# Designing an antibody Fv against a putative phosphoglycerate mutase

The target, a putative phosphoglycerate mutase from Bacteroidales: MMELILSRHGETLENQQHILQGQLPGTLSPLGIAQAERLAEMLQEETIDNIVSSDLARSYNTAVAVARKHGLTPHPTPLLREMDWGIYTGKRLDDVDWTNLPPSVESLDALFQRAIDFIAYLKKNFSGQRVVAIGHGAFNRAIIAYLNGKKAIDMIDLPIMENTSCLRFTLVDDNQTV

The starting antibody Fv: VH: EVQLQESGPSLVKPSQTLSLTCSVTGDSITNNYWSWIRKFPGNKLEYMGYISYSGGTYYHPSLKSRISITRDTSKNQYYLQLNSVTTEDTATYYCASWAGSVWGAGTTVTVSS VL: DIVLTQSPATLSVTPGDSVSLSCRASQSVNTRLHWYQQKSHESPRLLIKYAKLLQSGIPSRFSGSGSGTDFTLSINSVETEDFGMYFCQQRYNNQFTFGGGTKLEIK

This is the structural model for those sequences.
Amino acid sequence: MMELILSRHGETLENQQHILQGQLPGTLSPLGIAQAERLAEMLQEETIDNIVSSDLARSYNTAVAVARKHGLTPHPTPLLREMDWGIYTGKRLDDVDWTNLPPSVESLDALFQRAIDFIAYLKKNFSGQRVVAIGHGAFNRAIIAYLNGKKAIDMIDLPIMENTSCLRFTLVDDNQTV
Amino acid sequence: EVQLQESGPSLVKPSQTLSLTCSVTGDSITNNYWSWIRKFPGNKLEYMGYISYSGGTYYHPSLKSRISITRDTSKNQYYLQLNSVTTEDTATYYCASWAGSVWGAGTTVTVSS
Amino acid sequence: DIVLTQSPATLSVTPGDSVSLSCRASQSVNTRLHWYQQKSHESPRLLIKYAKLLQSGIPSRFSGSGSGTDFTLSINSVETEDFGMYFCQQRYNNQFTFGGGTKLEIK
């Protein structure tokens, strides 16, 4: 078994404008930096064995703030990247048409499969550990949907996590029947 | 399957505080956003607010000065508190998932002296 | 605020008729328009999400169309169980409003 604390990177300048960043690196806003520091303070009293982030700067830099309090170095992975928004990059989330995603946009099925792959990555590498993962708005919905036994399309019924908010899951090892 | 059930008083006097509980079964309250919505006499629906994954809240601007939504994750419940009620707060109150896919049965609250 | 105007206010039909209910938004909500049914003494029930997506468990005689400001809920061959109130709701740009409703009643 392992314990997952799923969080979302601190606010970016694009978040202030409600603009989709996709797989661009992103820069934390002054509020985003403060959010990352508050997340670090909130988790300071917990035993954290490892910290995982996406390899996008907004995620990694948030993870660094938490990692300092625990004497850790974040493990970046492209598996935790935000949804590739393709031609929607730079547009607003509320202007996305979920009934007809353009081919350049990562499909909901592909995003959901990446969430499955990410959870498998965690179970393989961090069994028996308490791990913080700093992810992204749309991708975290795919993780939440998967861990709650929902279908890929059901992720659009979930709101985007607030920046630096936390959800907690217990993940069962693949070699154990439950 | 996810189920929601409202509970609380059916009668509240003007100027008092209305307090309602939503009990959630079949899912952890921390795995979604959860809403309060009310229906007035005359079939008008009003979205009141929600509580998020982290316990953060959103409130309708017209209610912001007197509404509070809280939760108790150990009981898998979330709560509505509406201060300084008037007869205009007489309504059926519903808890629901944020996307509206699951609703409670509703509880009718009358505000009257 | 985004205002949703539903028309007609009341629609009287015979079972077997096909009907369309209108919801018009005061400004574009893209596809962030959802449809609910509420029968007497019941809670609202989500029928259509994101203008066109049928909610799981809802009969295929229900369908939705539109984007922007003009939206339609269609019921192909109304059944006796379909009578009641129908509401549209928008959730665009962190605003949450409902239309005034359409009453579908037996003729």

Binder residues carry H: for the heavy chain or L: for the light chain and are numbered sequentially along each chain. Target residues have no prefix.

The light chain faces the target's acidic Arg92–Thr99 stretch, along with Ile156 and Asp157. The heavy chain covers Asp157, the Pro159–Glu162 loop and nearby Ile144, Asn148 and Leu167. Every structure and binding effect here comes from computation, not experiment.

## 1. L:Tyr92Leu

In CDR-L3, L:Tyr92 packs against Asp94 and Asp95 and hydrogen-bonds to Asp95. Once it becomes leucine, the binder is predicted to grip far more loosely than the baseline, our best design so far. No reliable pose emerges. Leucine has no hydroxyl, so it probably suits these carboxylates poorly.

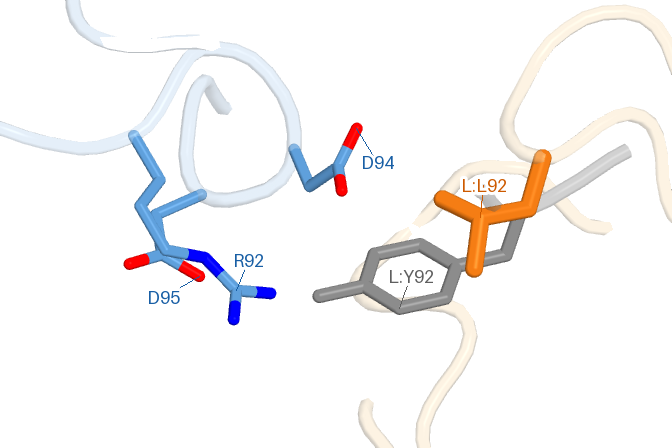
L:Tyr92Leu near Arg92, Asp94 and Asp95, with the old side chain gray, the new one orange and the target blue. Dashes in these pictures mark polar contacts in a single prediction; the text goes by what most predictions agree on, which may be fewer bonds.

## 2. L:Leu53Pro

L:Leu53, in CDR-L2, rests against Thr99. Predicted binding with proline is far worse than the baseline's. The model cannot place this variant confidently, but proline may distort the loop by restricting its backbone.

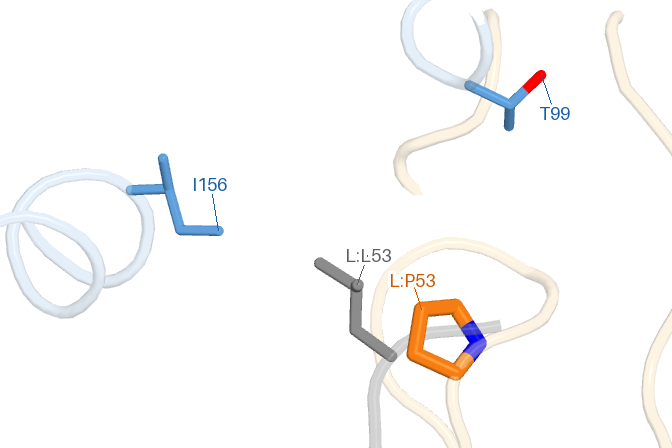
L:Leu53Pro with Thr99 and Ile156.

## 3. L:Thr31Phe

L:Thr31, in CDR-L1, lies against Asp97. The phenylalanine variant is one to drop, with far weaker predicted binding. Its pose is uncertain; a large nonpolar ring may simply not fit beside the aspartate.

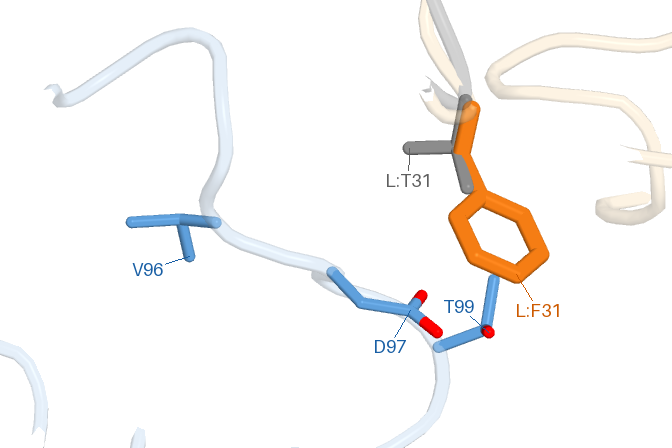
L:Thr31Phe laid onto the earlier design's pose, with Val96, Asp97 and Thr99.

## 4. H:Gly56Asp and L:Lys52Pro

H:Gly56, in CDR-H2, only grazes Glu162, while L:Lys52, in CDR-L2, packs against Thr99. With both mutations, the modelled grip is much looser than the baseline's, and no dependable pose is found. Charge repulsion from Glu162 or a proline-strained loop could be responsible.

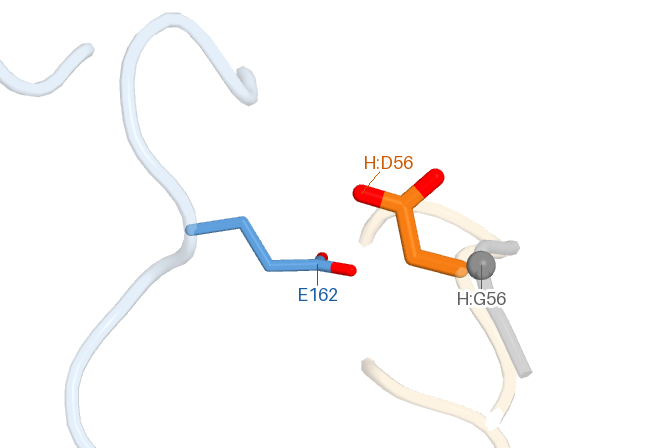
H:Gly56Asp laid onto the earlier design's pose, with Glu162.

## 5. H:Tyr53Asp

H:Tyr53, in CDR-H2, packs against Ile144, Pro159, Met161 and Leu167 and hydrogen-bonds to the Pro159 backbone. Predicted binding with aspartate is better, making this candidate the baseline.

H:Asp53 hydrogen-bonds to Ser165 and the Glu162 backbone, while H:Ser52 and H:Ser54 now pack against Glu162. The shorter side chain may let the loop settle closer, outweighing both the lost ring contacts and the like charge of Glu162.

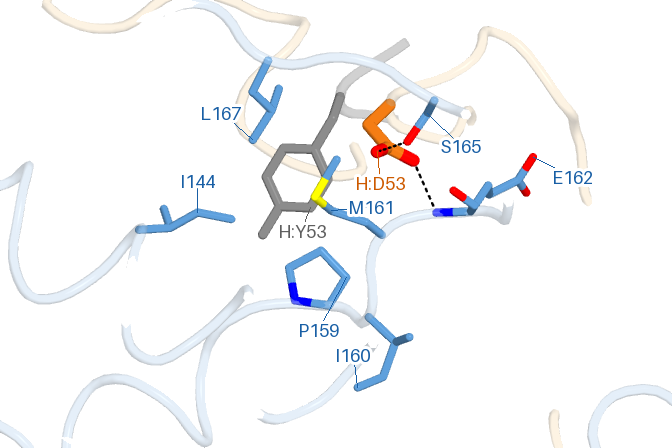
H:Tyr53Asp with Ile144, Pro159 to Glu162, Ser165 and Leu167.

## 6. H:Asp27Phe and L:Asn93Leu

H:Asp27, in CDR-H1, has no lasting target contact. L:Asn93, in CDR-L3, hydrogen-bonds to Arg92 and, through its backbone, to Asp94. This variant is a keeper, predicted to bind better, and both mutations join the baseline.

H:Phe27 packs against Asn148 and Lys150, while H:Asn31 gains packing on Ile144 and hydrogen-bonds to Asn148. L:Leu93 lies against Arg92 and Asp94, keeping the backbone bond. Added packing plausibly helps, though we cannot divide the credit.

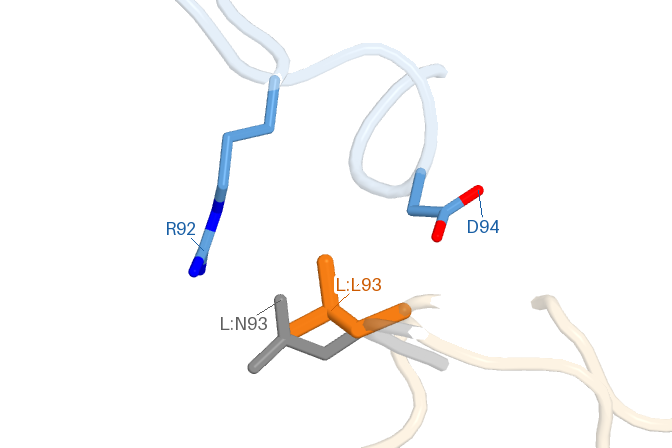
L:Asn93Leu with Arg92 and Asp94.

## 7. H:Ser54Tyr

H:Ser54 touches and hydrogen-bonds to Glu162. Once it becomes tyrosine, the binder is expected to hold far more loosely than the baseline. The ring packs against Glu162 and Ser165, but both this position and H:Ser52 lose their hydrogen bonds to Glu162. Bulk seems to disrupt a close polar fit.

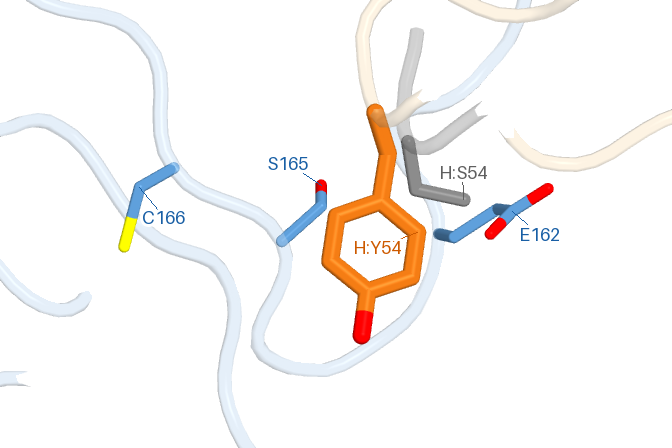
H:Ser54Tyr with Glu162, Ser165 and Cys166.

## 8. H:Phe27Tyr and L:Arg91Gly

H:Phe27 contacts Asn148 and Lys150, while L:Arg91, in CDR-L3, just brushes Asp94. Computed binding after both mutations is far worse than the baseline's.

H:Tyr27 retains only Asn148, and L:Gly91 remains marginal. H:Asn31 leaves Ile144, and framework residue L:Lys49 loses its salt bridge to Asp157. These scattered losses suggest a shifted fit, which either mutation could cause.

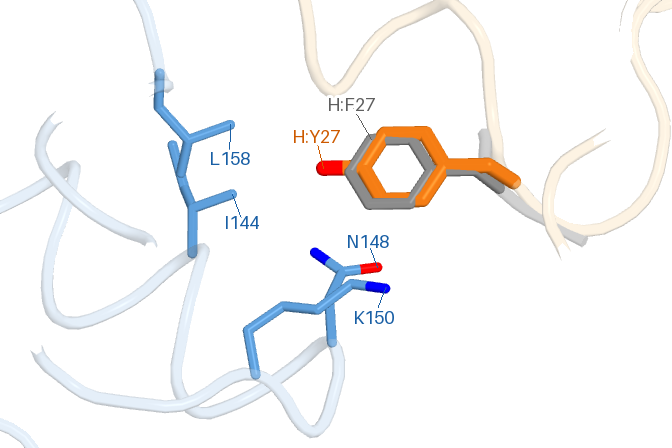
H:Phe27Tyr with Ile144, Asn148, Lys150 and Leu158.

## 9. L:Tyr92Leu on the current baseline

L:Tyr92 now hydrogen-bonds to Arg92 as well as Asp95, still packing against Asp94 and Asp95. The leucine variant is again dropped, with far weaker predicted binding.

Leucine touches only Asp94. L:Arg32 loses its salt bridge to that residue, and L:Leu93 loses its backbone bond and Arg92 packing. The tyrosine appears to support its neighbours' contacts too.

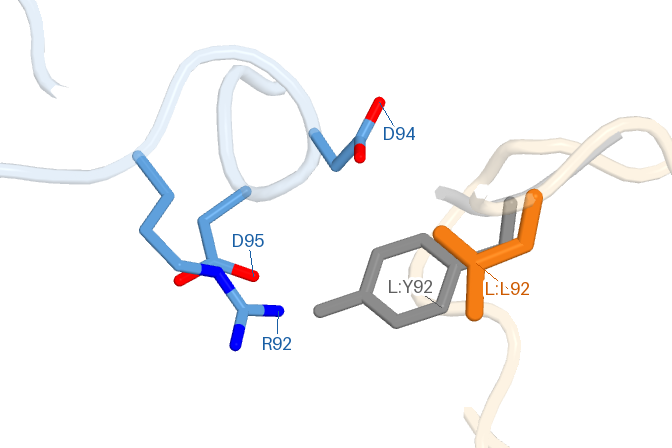
L:Tyr92Leu with Arg92, Asp94 and Asp95.

## 10. L:Gln55Asn

L:Gln55, in CDR-L2, makes no persistent target contact. With asparagine, the binder is predicted to grip more tightly, and this candidate becomes the baseline. L:Asn55 also stays off the target, although L:Asn30 gains a hydrogen bond to Asp95. The contacts leave this apparently indirect effect unexplained.

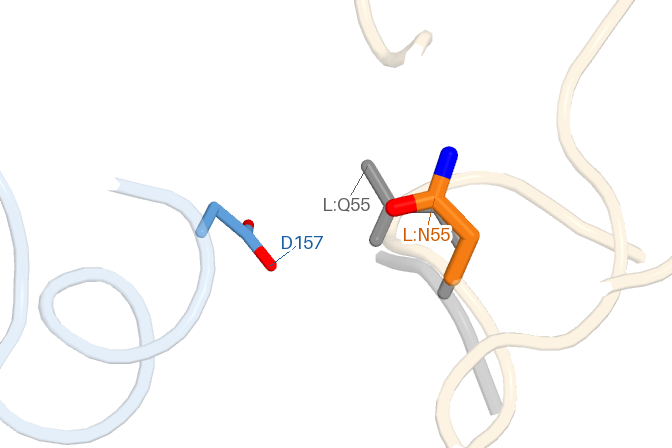
L:Gln55Asn with Asp157.

## 11. L:Lys52Tyr

L:Lys52 packs against Thr99. Modelled binding with tyrosine is far worse than the baseline's. The ring still meets Thr99, but other contacts disappear: H:Asn31's bond to Asn148, L:Tyr92's packing on Asp95 and L:Leu93's on Arg92. Lysine's charge or flexibility may matter beside this acidic stretch.

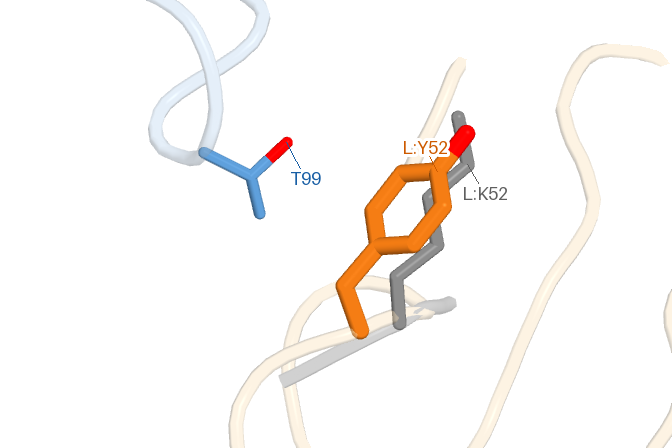
L:Lys52Tyr with Thr99.

## 12. H:Asn31Gln and H:Asp53Trp

H:Asn31 packs against Ile144 and Phe169 and hydrogen-bonds to Asn148. H:Asp53 touches Met161 and bonds to Ser165 and the Glu162 backbone. This variant is set aside, as it is predicted to bind far worse.

Glutamine keeps Asn148 and Phe169 but loses Ile144. Tryptophan covers the same hydrophobic patch as the original tyrosine, while the aspartate's bonds vanish and the flanking serines stop packing against Glu162. A ring may hold the loop away, though the glutamine could share the blame.

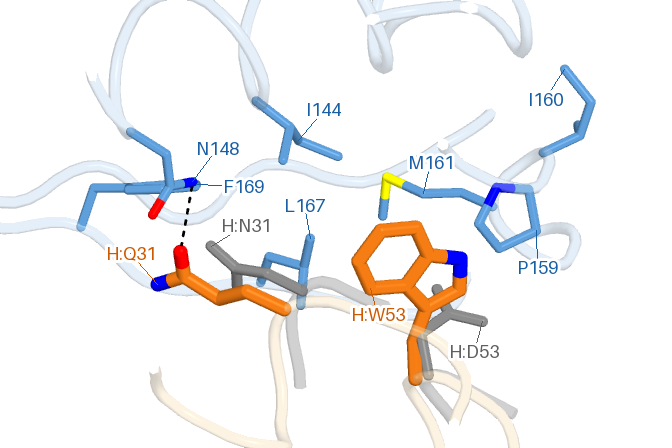
H:Asp53Trp and H:Asn31Gln with Ile144, Asn148, Pro159 to Met161, Leu167 and Phe169.

## 13. H:Phe27Asn

In this baseline, H:Phe27 rests against Asn148. Once it becomes asparagine, the predicted grip loosens. H:Asn27 has no stable contact, and H:Asn31 loses Ile144, Asn148 and Phe169. The phenyl ring probably helps seat CDR-H1, which the small polar asparagine and aspartate seem less able to do.

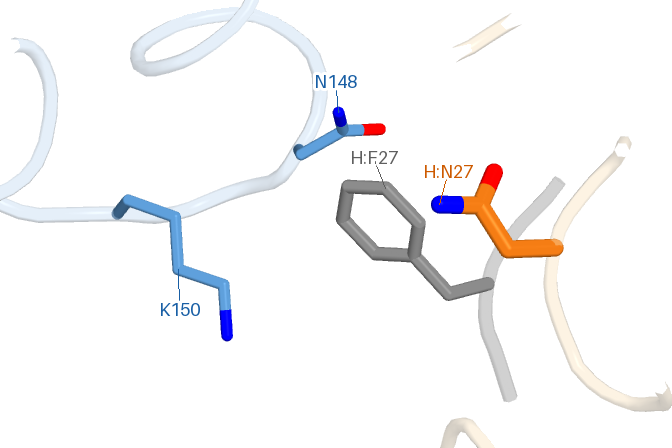
H:Phe27Asn with Asn148 and Lys150.

## 14. L:Arg32His and L:Tyr92Leu

L:Arg32, in CDR-L1, forms a salt bridge with Asp94 and hydrogen-bonds to the backbone of Leu93, Asp94 and Val96. L:Tyr92 bonds to Arg92 and Asp95 and packs against Asp94 and Asp95. Predicted binding after both mutations is far worse than the baseline's.

Histidine only skims Val96 and Trp98, and leucine scarcely reaches Asp94. Shorter and mostly neutral, histidine probably cannot replace arginine's network. However, L:Tyr92Leu is damaging alone, so the histidine's share is unknown.

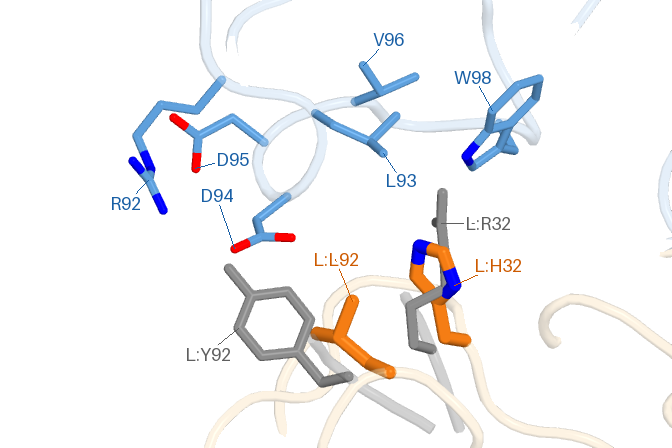
L:Arg32His and L:Tyr92Leu with Arg92 to Val96 and Trp98.

## What this target wants

Candidate 10 is the best overall, carrying H:Asp27Phe, H:Tyr53Asp, L:Gln55Asn and L:Asn93Leu. It has a confidently modelled interface and is predicted to bind far better than the starting design.

Its sequence is: VH: EVQLQESGPSLVKPSQTLSLTCSVTGFSITNNYWSWIRKFPGNKLEYMGYISDSGGTYYHPSLKSRISITRDTSKNQYYLQLNSVTTEDTATYYCASWAGSVWGAGTTVTVSS VL: DIVLTQSPATLSVTPGDSVSLSCRASQSVNTRLHWYQQKSHESPRLLIKYAKLLNSGIPSRFSGSGSGTDFTLSINSVETEDFGMYFCQQRYLNQFTFGGGTKLEIK

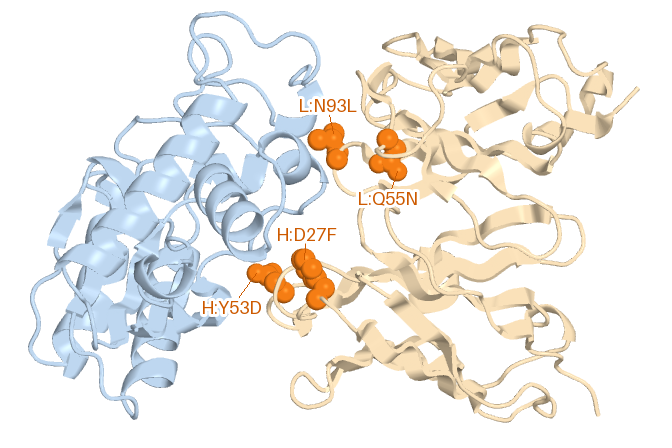
The final complex, with the target pale blue, the binder pale orange and the changed side chains as orange spheres.

Along Arg92–Thr99, the predictions favor hydrogen-bond donors and positive charge, notably L:Tyr92, L:Arg32 and L:Lys52. L:Leu93 adds packing, though its benefit is never isolated, and L:Asn55 is preferred for unclear reasons.

Around Glu162, they favor small polar side chains at H:52 to H:54, even with a hydrophobic patch within reach. Near Asn148, they favor a phenyl ring at H:27 alongside H:Asn31.

The final model also retains contacts whose residues are never mutated: H:Tyr33 and H:Trp98 on Pro159, L:Tyr50 on Trp98 and Ile156, and L:Lys49 paired with Asp157.

The predictions argue against leucine at L:92, proline at L:53, and aromatic rings at L:31, L:52, H:53 or H:54. Added bulk looks useful only where it leaves the neighbouring polar contacts intact.